Target, a DUF5334 family protein from Campylobacter fetus: MNRIIFFIIFISINIYAWGGYDYNSGSYIEIEKGNLVRSGRDIEIYDYENKSHRQVEVQSVRSLGGGKTEVEIYDHDSGEYRILEMQR

Starting binder, a nanobody: QVQLQESGGGLVQAGGSLRLSCAASGSIFRVKIMGWYRQAPGKQRELLASILSGGNPRYADSVKDRFTISRDNAKNTVYLQINSLKPEDTAVYYCNSIIRDRSDNLGNYWGQGTQVTVSS

Folding the sequences together gives this model.
């Protein structure tokens, strides 16, 4: 029972966990599967510090190498530009 | 080893204008976001304006008719033109920036603030 739950959780984390860091707030965030992270797209992120989803518009996406991706966003909820660094 | 320094504050009569500057210095690879906030005594800090390295300024609704943000990327400097000043604009104005340093680290930096006082 517990091993099946652990295996399912592990698979789900690998499939759905695109985690990163919001340098403006210092919060860890996640971008769920189903969001197209591309300039001009609105996406939803989960913000662990505020324990809430945020609606954001992607301004730019840049690969940094080493599995890192820099994402500039506009946060519709706060009115701020933010820098995310995502890690695979 | 990155620092932000605001300048351009002071005492001004209502209806007047000021131009604030914020220069970033130190071990800078690239300044990503620059923005302006203010805080009046007894109030929370509020966002006024921000701008990306490529442009695209954004403004709080309360100031968008009177304030203009711009930046000079060659000087790592952001400006805030504040026009038609009102006594309610009296506050300490802070510069904020997200900067990638030469060690390839992103950081969130704040200046010390510059006082703007608007007399009636």
């Amino acid at each position: 029972m517990n091993r099946i739950i652990f295996f399912i959780i592990f698979i789900s984390i690998n499939i759905y966990a695109w985690g990163g860091y919001d340098y403006n707030s210092g919060s860890y965030i996640e971008i769920e599967k189903g969001n197209l992270v591309r300039s001009g797209r609105d996406i939803e992120i989960y913000d662990y510090e505020n324990k809430s989803h945020r609606q954001v518009e992607v301004q730019s996406v840049r690969s940094l190498g080493g599995g890192k991706t820099e994402v500039e966003i506009y946060d519709h909820d706060s009115g701020e530009y933010r820098i995310l660094e995502m890690q695979r | 080893q990155v620092q932000l320094q605001e300048s351009g504050g002071g005492l001004v009569q209502a209806g007047g204008s000021l131009r604030l500057s914020c220069a970033a210095s130190g071990s800078i690879f690239r300044v990503k976001i620059m923005g302006w906030y203010r805080q009046a005594p007894g109030k929370q800090r509020e966002l006024l304006a921000s701008i990306l390295s490529g442009g695209n300024p954004r403004y709080a609704d309360s100031v968008k008719d009177r304030f203009t943000i711009s930046r000079d990327n060659a000087k790592n400097t952001v400006y805030l033109q504040i026009n038609s000043l009102k006594p309610e604009d009296t506050a300490v104005y802070y510069c904020n920036s997200i900067i990638r340093d030469r060690s390839d680290n992103l950081g969130n930096y704040w200046g010390q603030g510059t006082q703007v006082t608007v007399s009636s």

The site lies mostly on the target's strands. It includes acidic E70, E72 and E85, basic R62 and K68, aromatic Y74 and Y81, and hydrophobic I83, with N24 on a loop. All structures and outcomes here are computed predictions, untested by experiment.

Numbering runs sequentially along each chain, without an antibody scheme. Mutations are always in the binder, and each variant is compared with the baseline, the best design so far.

## Variant 1

Problem: Binder R58, in CDR2, forms a salt bridge with target E57 and rests against Y74 and Y81. N108, in CDR3, hydrogen-bonds to the target backbone at Y23 and N24. What follows from R to V at position 58 and N to F at position 108?

Solution: The variant is predicted to bind worse, and its pose is uncertain. Neither new side chain can make the old polar contacts, which may matter.

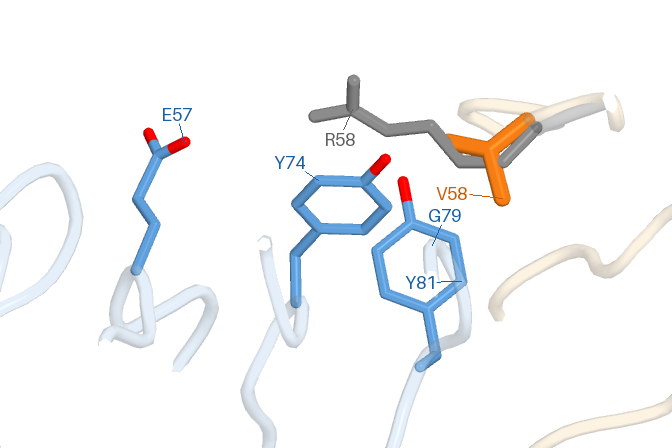
R to V at position 58 near target E57, Y74 and Y81, with the old side chain gray, the new one orange and target residues blue. Dashes in these pictures mark polar contacts in a single prediction; the text goes by what most predictions agree on, which may be fewer bonds.

## Variant 2

Problem: In CDR3, L106 touches target Y23, and N108 bonds to the backbone there. How do L to V at position 106 and N to Q at position 108 fare?

Solution: Predicted affinity decreases sharply, with no reliable pose. Both mutations keep the chemistry but change the length, so reach may be important.

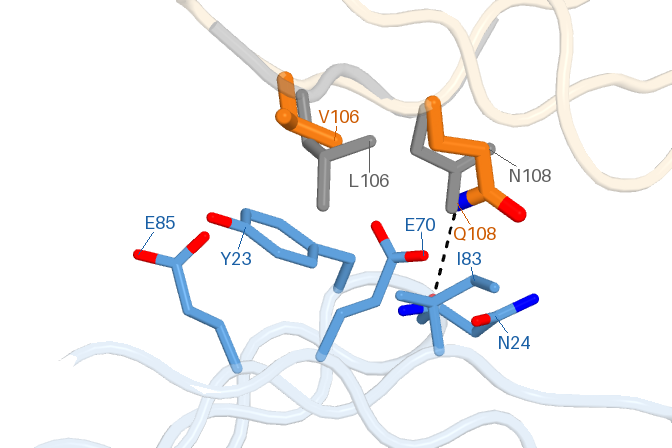
L to V at position 106 and N to Q at position 108, near target Y23 and N24.

## Variant 3

Problem: In CDR2, L52 lies against target Q59 and Y81, while G54 has no lasting contact. What do L to S at position 52 and G to E at position 54 do?

Solution: They are predicted to boost binding, and both join the baseline. S52 still touches Y81, and E54 has no steady partner. Binder S53 gains hydrogen bonds to target E72, which binder I33 now also touches. A smaller residue at 52 may let the loop settle closer.

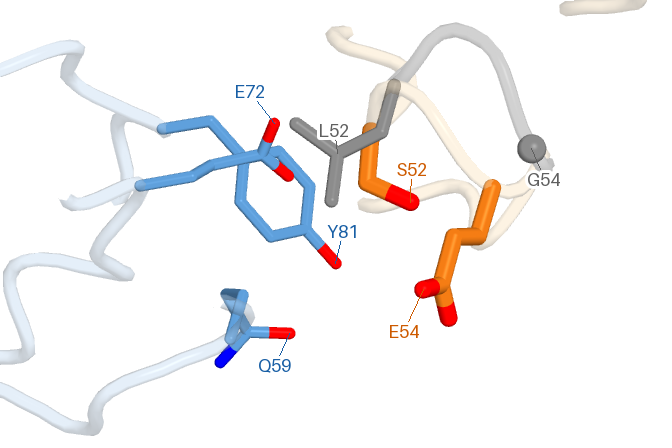
L to S at position 52 and G to E at position 54, near target Q59, E72 and Y81.

## Variant 4

Problem: Binder S50 grazes target G79 and Y81, and L106 meets Y23 and I83. What about S to T at position 50 with L to V at position 106?

Solution: This is expected to be a much weaker binder, with no dependable pose. V106 has now featured in two large drops, suggesting it is too short, though it is never tested alone.

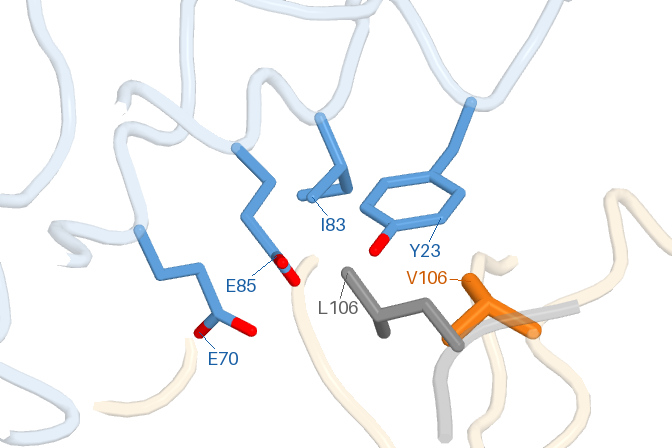
L to V at position 106, near target Y23 and I83.

## Variant 5

Problem: K32, in CDR1, pairs with target E70 and touches I83, but sits near the like-charged R62. I98, in CDR3, contacts target Y23, N24 and I83. Where do K to L at position 32 and I to Q at position 98 lead?

Solution: Predicted affinity increases, and both are kept. L32 packs against E70 and I83, and Q98 hydrogen-bonds to N24. Binder R30 takes over the salt bridge to E70 and D104 gains one to target K68, although binder Y37 loses its bond to target E80. Leucine plausibly keeps the packing while removing a repulsion.

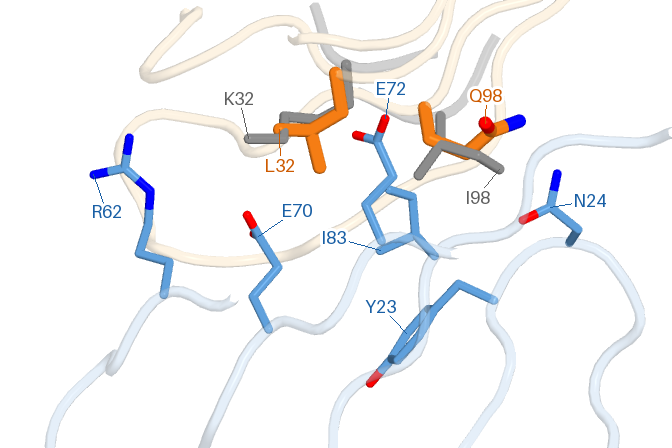
K to L at position 32 and I to Q at position 98, near target N24, R62, E70 and I83.

## Variant 6

Problem: Binder R100 forms salt bridges with target E70 and E85 and touches L64, while L106 meets Y23 and I83. What is the effect of R to L at position 100 and L to F at position 106?

Solution: The pair is expected to hurt badly, and no pose is convincing. Leucine cannot pair with the glutamates, and phenylalanine may crowd its neighbours.

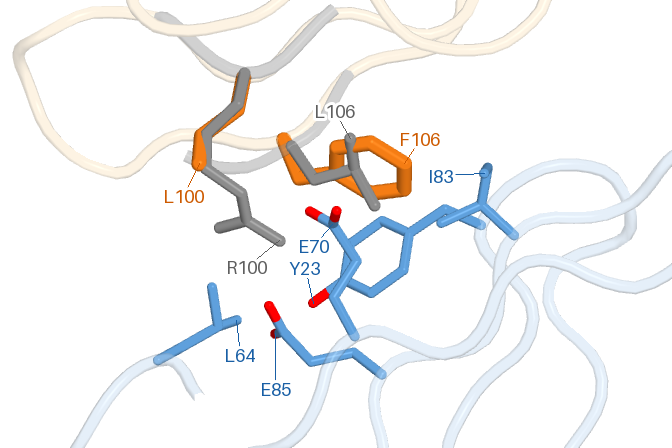
R to L at position 100 and L to F at position 106, laid onto the baseline's pose near target E70, I83 and E85.

## Variant 7

Problem: Binder L32 rests on target E70 and I83, and S52 on Y81. How does the design take L to N at position 32 and S to M at position 52?

Solution: It is predicted to bind far worse, without a trustworthy pose. Asparagine probably suits I83 poorly, and methionine restores bulk at 52.

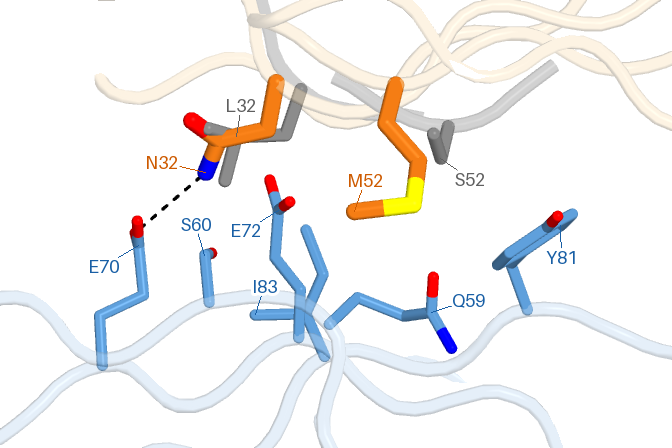
L to N at position 32 and S to M at position 52, near target E70, Y81 and I83.

## Variant 8

Problem: Binder G55 has no steady contact, while Q98 bonds to target N24 and touches I83. What comes of G to S at position 55 and Q to I at position 98?

Solution: Predicted affinity is about unchanged, so the baseline stays. S55 finds no partner, and I98 touches N24 and I83 without the hydrogen bond. That bond seems dispensable, hinting that L32 mattered more in variant 5.

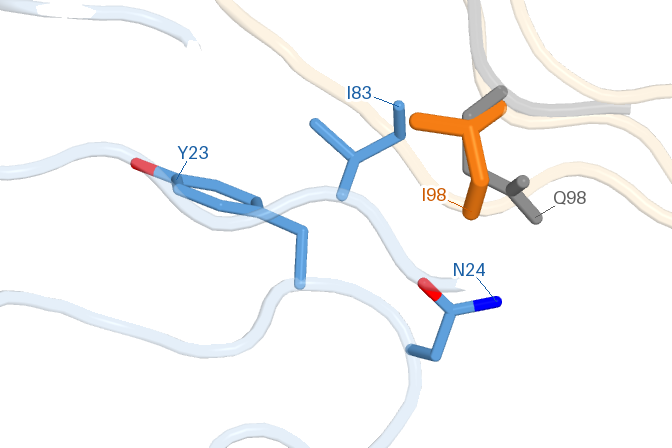
Q to I at position 98, near target N24 and I83.

## Variant 9

Problem: Binder R58 pairs with target E57 and lies on Y74 and Y81, while N108 now only brushes Y23 and N24. What happens with R to K at position 58 and N to F at position 108?

Solution: Predicted binding holds level, and neither is kept. K58 loses the salt bridge but stays on both tyrosines, and F108 touches N24. Since F108 is tolerated here, valine looks the likelier problem in variant 1, though the baselines differ.

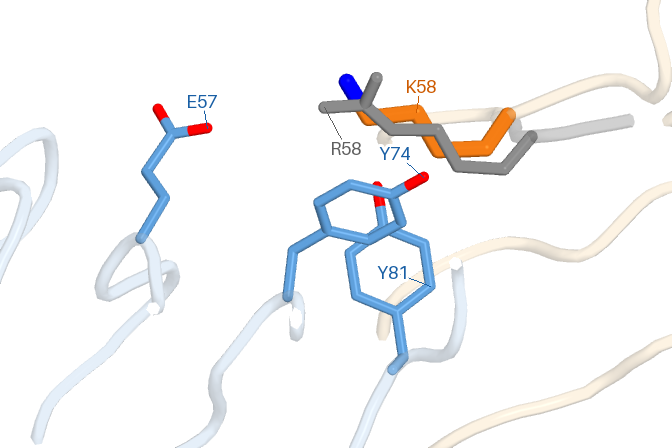
R to K at position 58, near target E57, Y74 and Y81.

## Variant 10

Problem: In CDR2, S53 hydrogen-bonds to target E72, and N56 makes a backbone bond to Y81. How do S to R at position 53 and N to G at position 56 work out?

Solution: They are predicted to diminish binding greatly, leaving the pose unresolved. Arginine may not fit where serine does, despite its complementary charge, and glycine may loosen the loop.

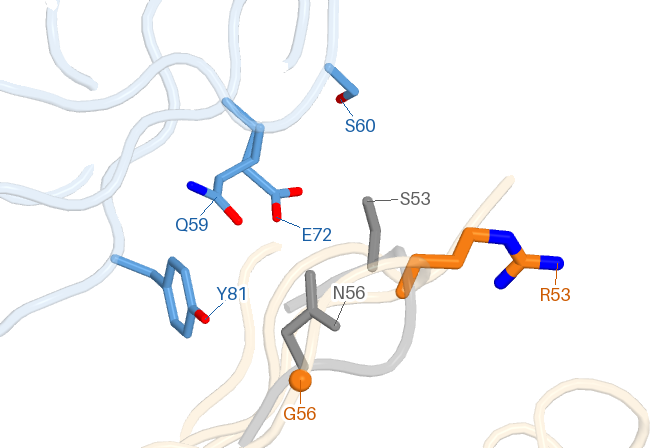
S to R at position 53 and N to G at position 56, laid onto the baseline's pose near target E72 and Y81.

## Variant 11

Problem: Binder R58 contacts target E57, Y74 and Y81, while R102, in CDR3, has no regular partner. What results from R to K at position 58 and R to S at position 102?

Solution: The variant is predicted to bind better and becomes the baseline. K58 stays on the tyrosines, and S102 makes no steady contact. Binder E54 now touches target S60, and N108 replaces Q98 in bonding to N24. The contrast with variant 9 could reflect gaining S102 or retaining N108; the contacts do not settle it.

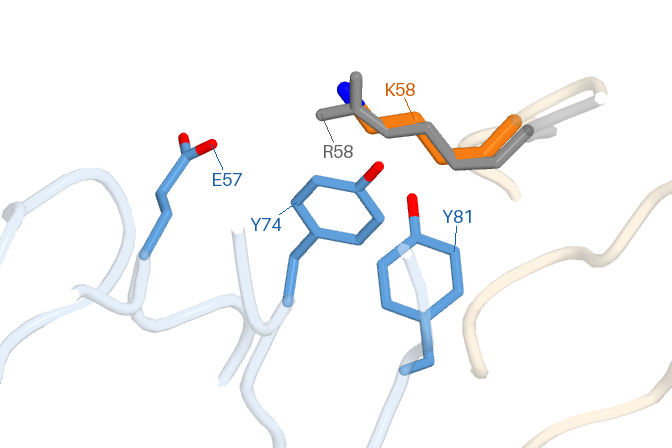
R to K at position 58, beside target E57, Y74 and Y81.

## Variant 12

Problem: Binder S52 touches target Y81, and N56 bonds to both Q59 and Y81. What do S to M at position 52 and N to T at position 56 bring?

Solution: Predicted affinity decreases steeply, and no pose is credible. Methionine may crowd the loop, while threonine may fall short of Q59.

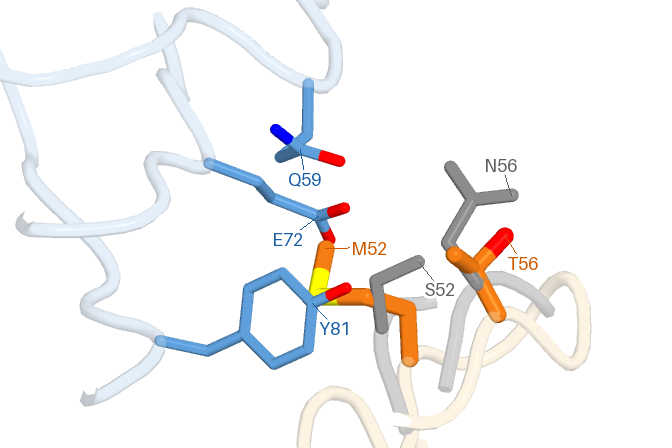
S to M at position 52 and N to T at position 56, near target Q59 and Y81.

## Variant 13

Problem: Binder E54 touches target S60, and N56 bonds to Q59 and Y81. How do E to H at position 54 and N to Q at position 56 compare?

Solution: The variant is expected to be a weaker binder. H54 still touches S60, and Q56 keeps the backbone bond to Y81 but misses Q59. Binder R30 and L32 also lose target E70, suggesting a shift that reaches CDR1.

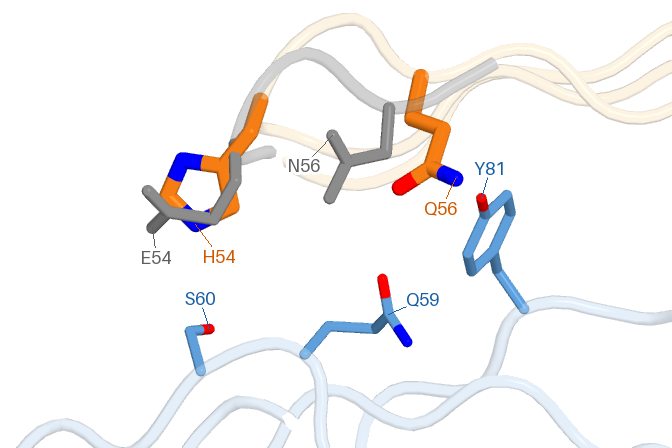
E to H at position 54 and N to Q at position 56, near target Q59, S60 and Y81.

## Variant 14

Problem: Binder E54 meets target S60, and K58 lies along Y74 and Y81. What follows from E to T at position 54 and K to Q at position 58?

Solution: This is expected to hurt greatly, and the pose is in doubt. Glutamine lacks the positive charge that aromatic rings often favor, though T54 could also be responsible.

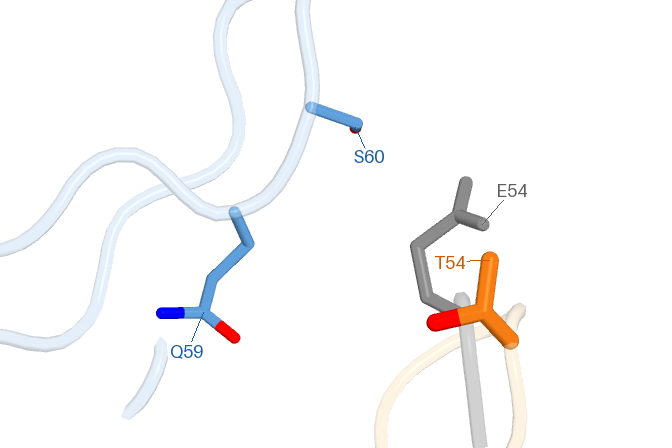
E to T at position 54, laid onto the baseline's pose near target Q59 and S60.

## Variant 15

Problem: I33, in CDR1, packs against target E72, Y81, R82 and I83, and L106 touches I83. What about I to S at position 33 with L to Y at position 106?

Solution: The design is predicted to bind much worse. S33 keeps only Y81. Y106 reaches Y23 and I83 and hydrogen-bonds to E70, but binder R100 loses its salt bridges to E70 and E85. The new contacts apparently cannot repay the lost packing and charge pairing.

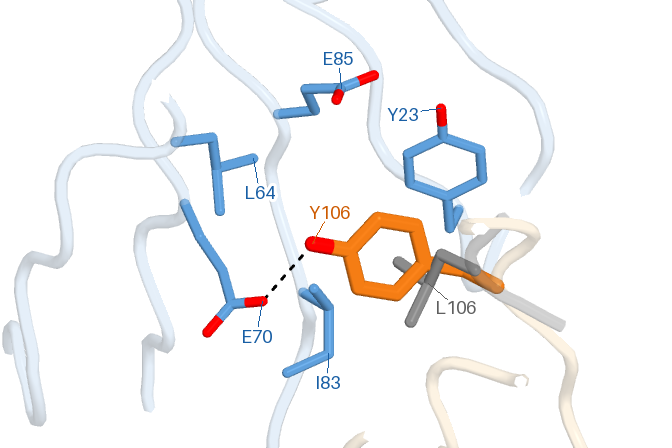
L to Y at position 106, near target Y23, E70, I83 and E85.

## Variant 16

Problem: Binder S52 rests on target Y81, and N56 bonds to Q59 and Y81. Where do S to M at position 52 and N to M at position 56 lead?

Solution: They are predicted to diminish binding strongly. M52 touches Q59, E72 and Y81, but binder S53 loses its bonds to E72, and M56 keeps only the backbone bond to Y81. Bulk at 52 may displace S53, which would fit all the methionine variants and the starting leucine.

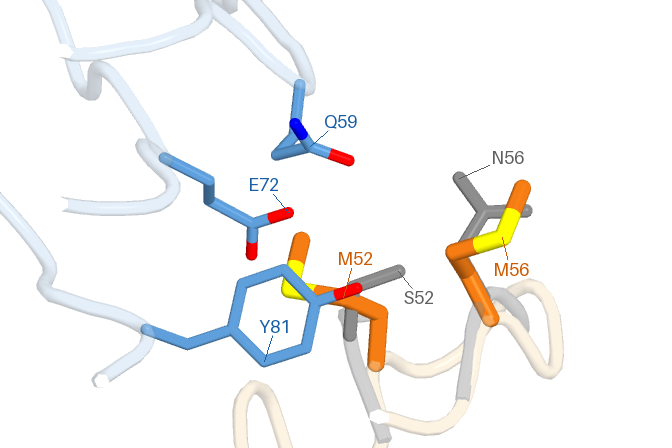
S to M at position 52 and N to M at position 56, near target Q59, E72 and Y81.

## Variant 17

Problem: Binder I33 sits against target E72 and Y81 through I83, and S52 also touches Y81. What do I to W at position 33 and S to I at position 52 do?

Solution: Predicted affinity decreases heavily, with no believable pose. Two enlarged side chains probably overfill the space around Y81.

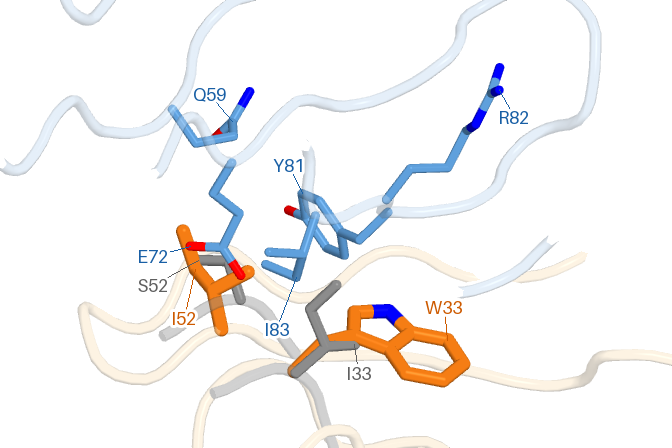
I to W at position 33 and S to I at position 52, near target E72, Y81 and I83.

## Variant 18

Problem: Binder Q98 and N108 both touch target N24, with N108 supplying a hydrogen bond. How do Q to Y at position 98 and N to T at position 108 fare?

Solution: The result is expected to be a far weaker binder. Y98 bonds to N24 and touches I83, while T108 loses steady contact. That exchange does not readily explain so large a drop.

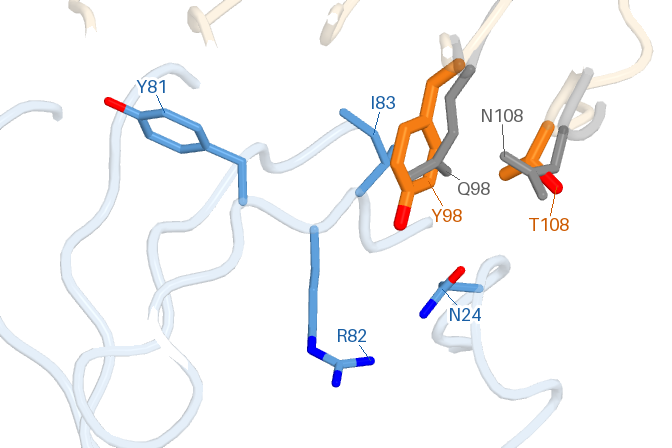
Q to Y at position 98 and N to T at position 108, near target N24 and I83.

## Variant 19

Problem: Binder R30 pairs with target E70 and lies against the like-charged R62, while K58 rests on Y74 and Y81. What comes of R to G at position 30 and K to R at position 58?

Solution: The variant is predicted to bind far worse, and its placement is unreliable. Earlier baselines accommodate R58, so losing the R30 salt bridge is the likelier cause.

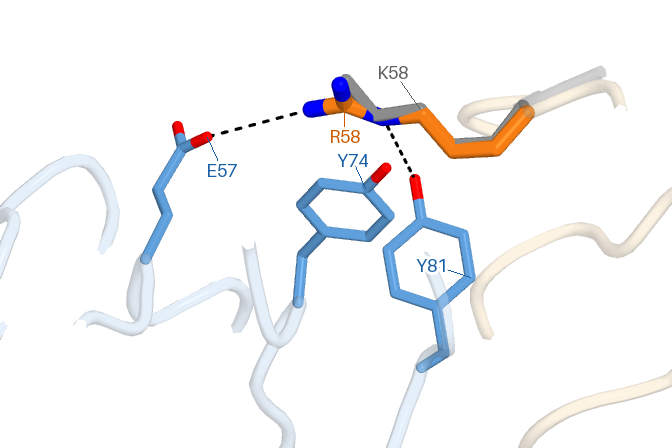
K to R at position 58, near target E57, Y74 and Y81.

## The best design and what the target favors

Variant 11 is the best overall: QVQLQESGGGLVQAGGSLRLSCAASGSIFRVLIMGWYRQAPGKQRELLASISSEGNPKYADSVKDRFTISRDNAKNTVYLQINSLKPEDTAVYYCNSQIRDSSDNLGNYWGQGTQVTVSS

It carries L32, S52, E54, K58, Q98 and S102, has a confidently modelled interface, and is predicted to bind far better than the start.

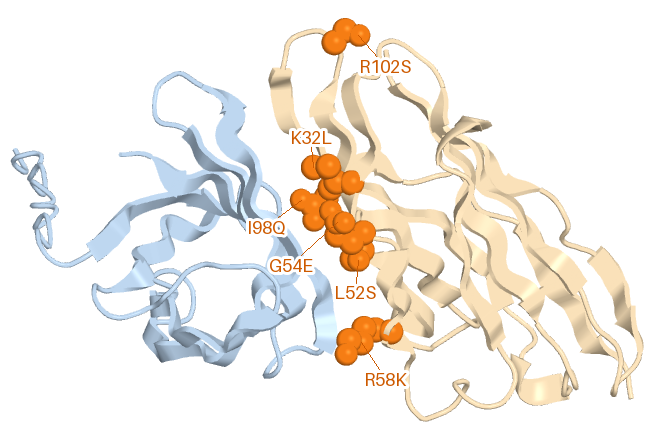
The final complex, with the target pale blue, the binder pale orange and side chains that differ from the start as orange spheres.

Because mutations come in pairs, preferences at single positions are inferences. The predictions favor medium-sized hydrophobic side chains against target I83, supplied by binder L32, I33 and L106. Around these, they favor arginines at binder positions 30 and 100 to meet target E70 and E85, with D104 opposite target K68.

In CDR2, they favor a small residue at 52, serine at 53 to bond with target E72, asparagine at 56 for Q59 and Y81, and a long, positive side chain at 58 along Y74 and Y81. Near target N24, binder position 98 accepts glutamine or isoleucine, and asparagine at 108 offers a hydrogen bond.

The predictions argue against adding bulk at 52 or 53, markedly resizing 33, replacing the leucine at 106, or removing the arginines that face E70, even when the replacement brings new contacts of its own.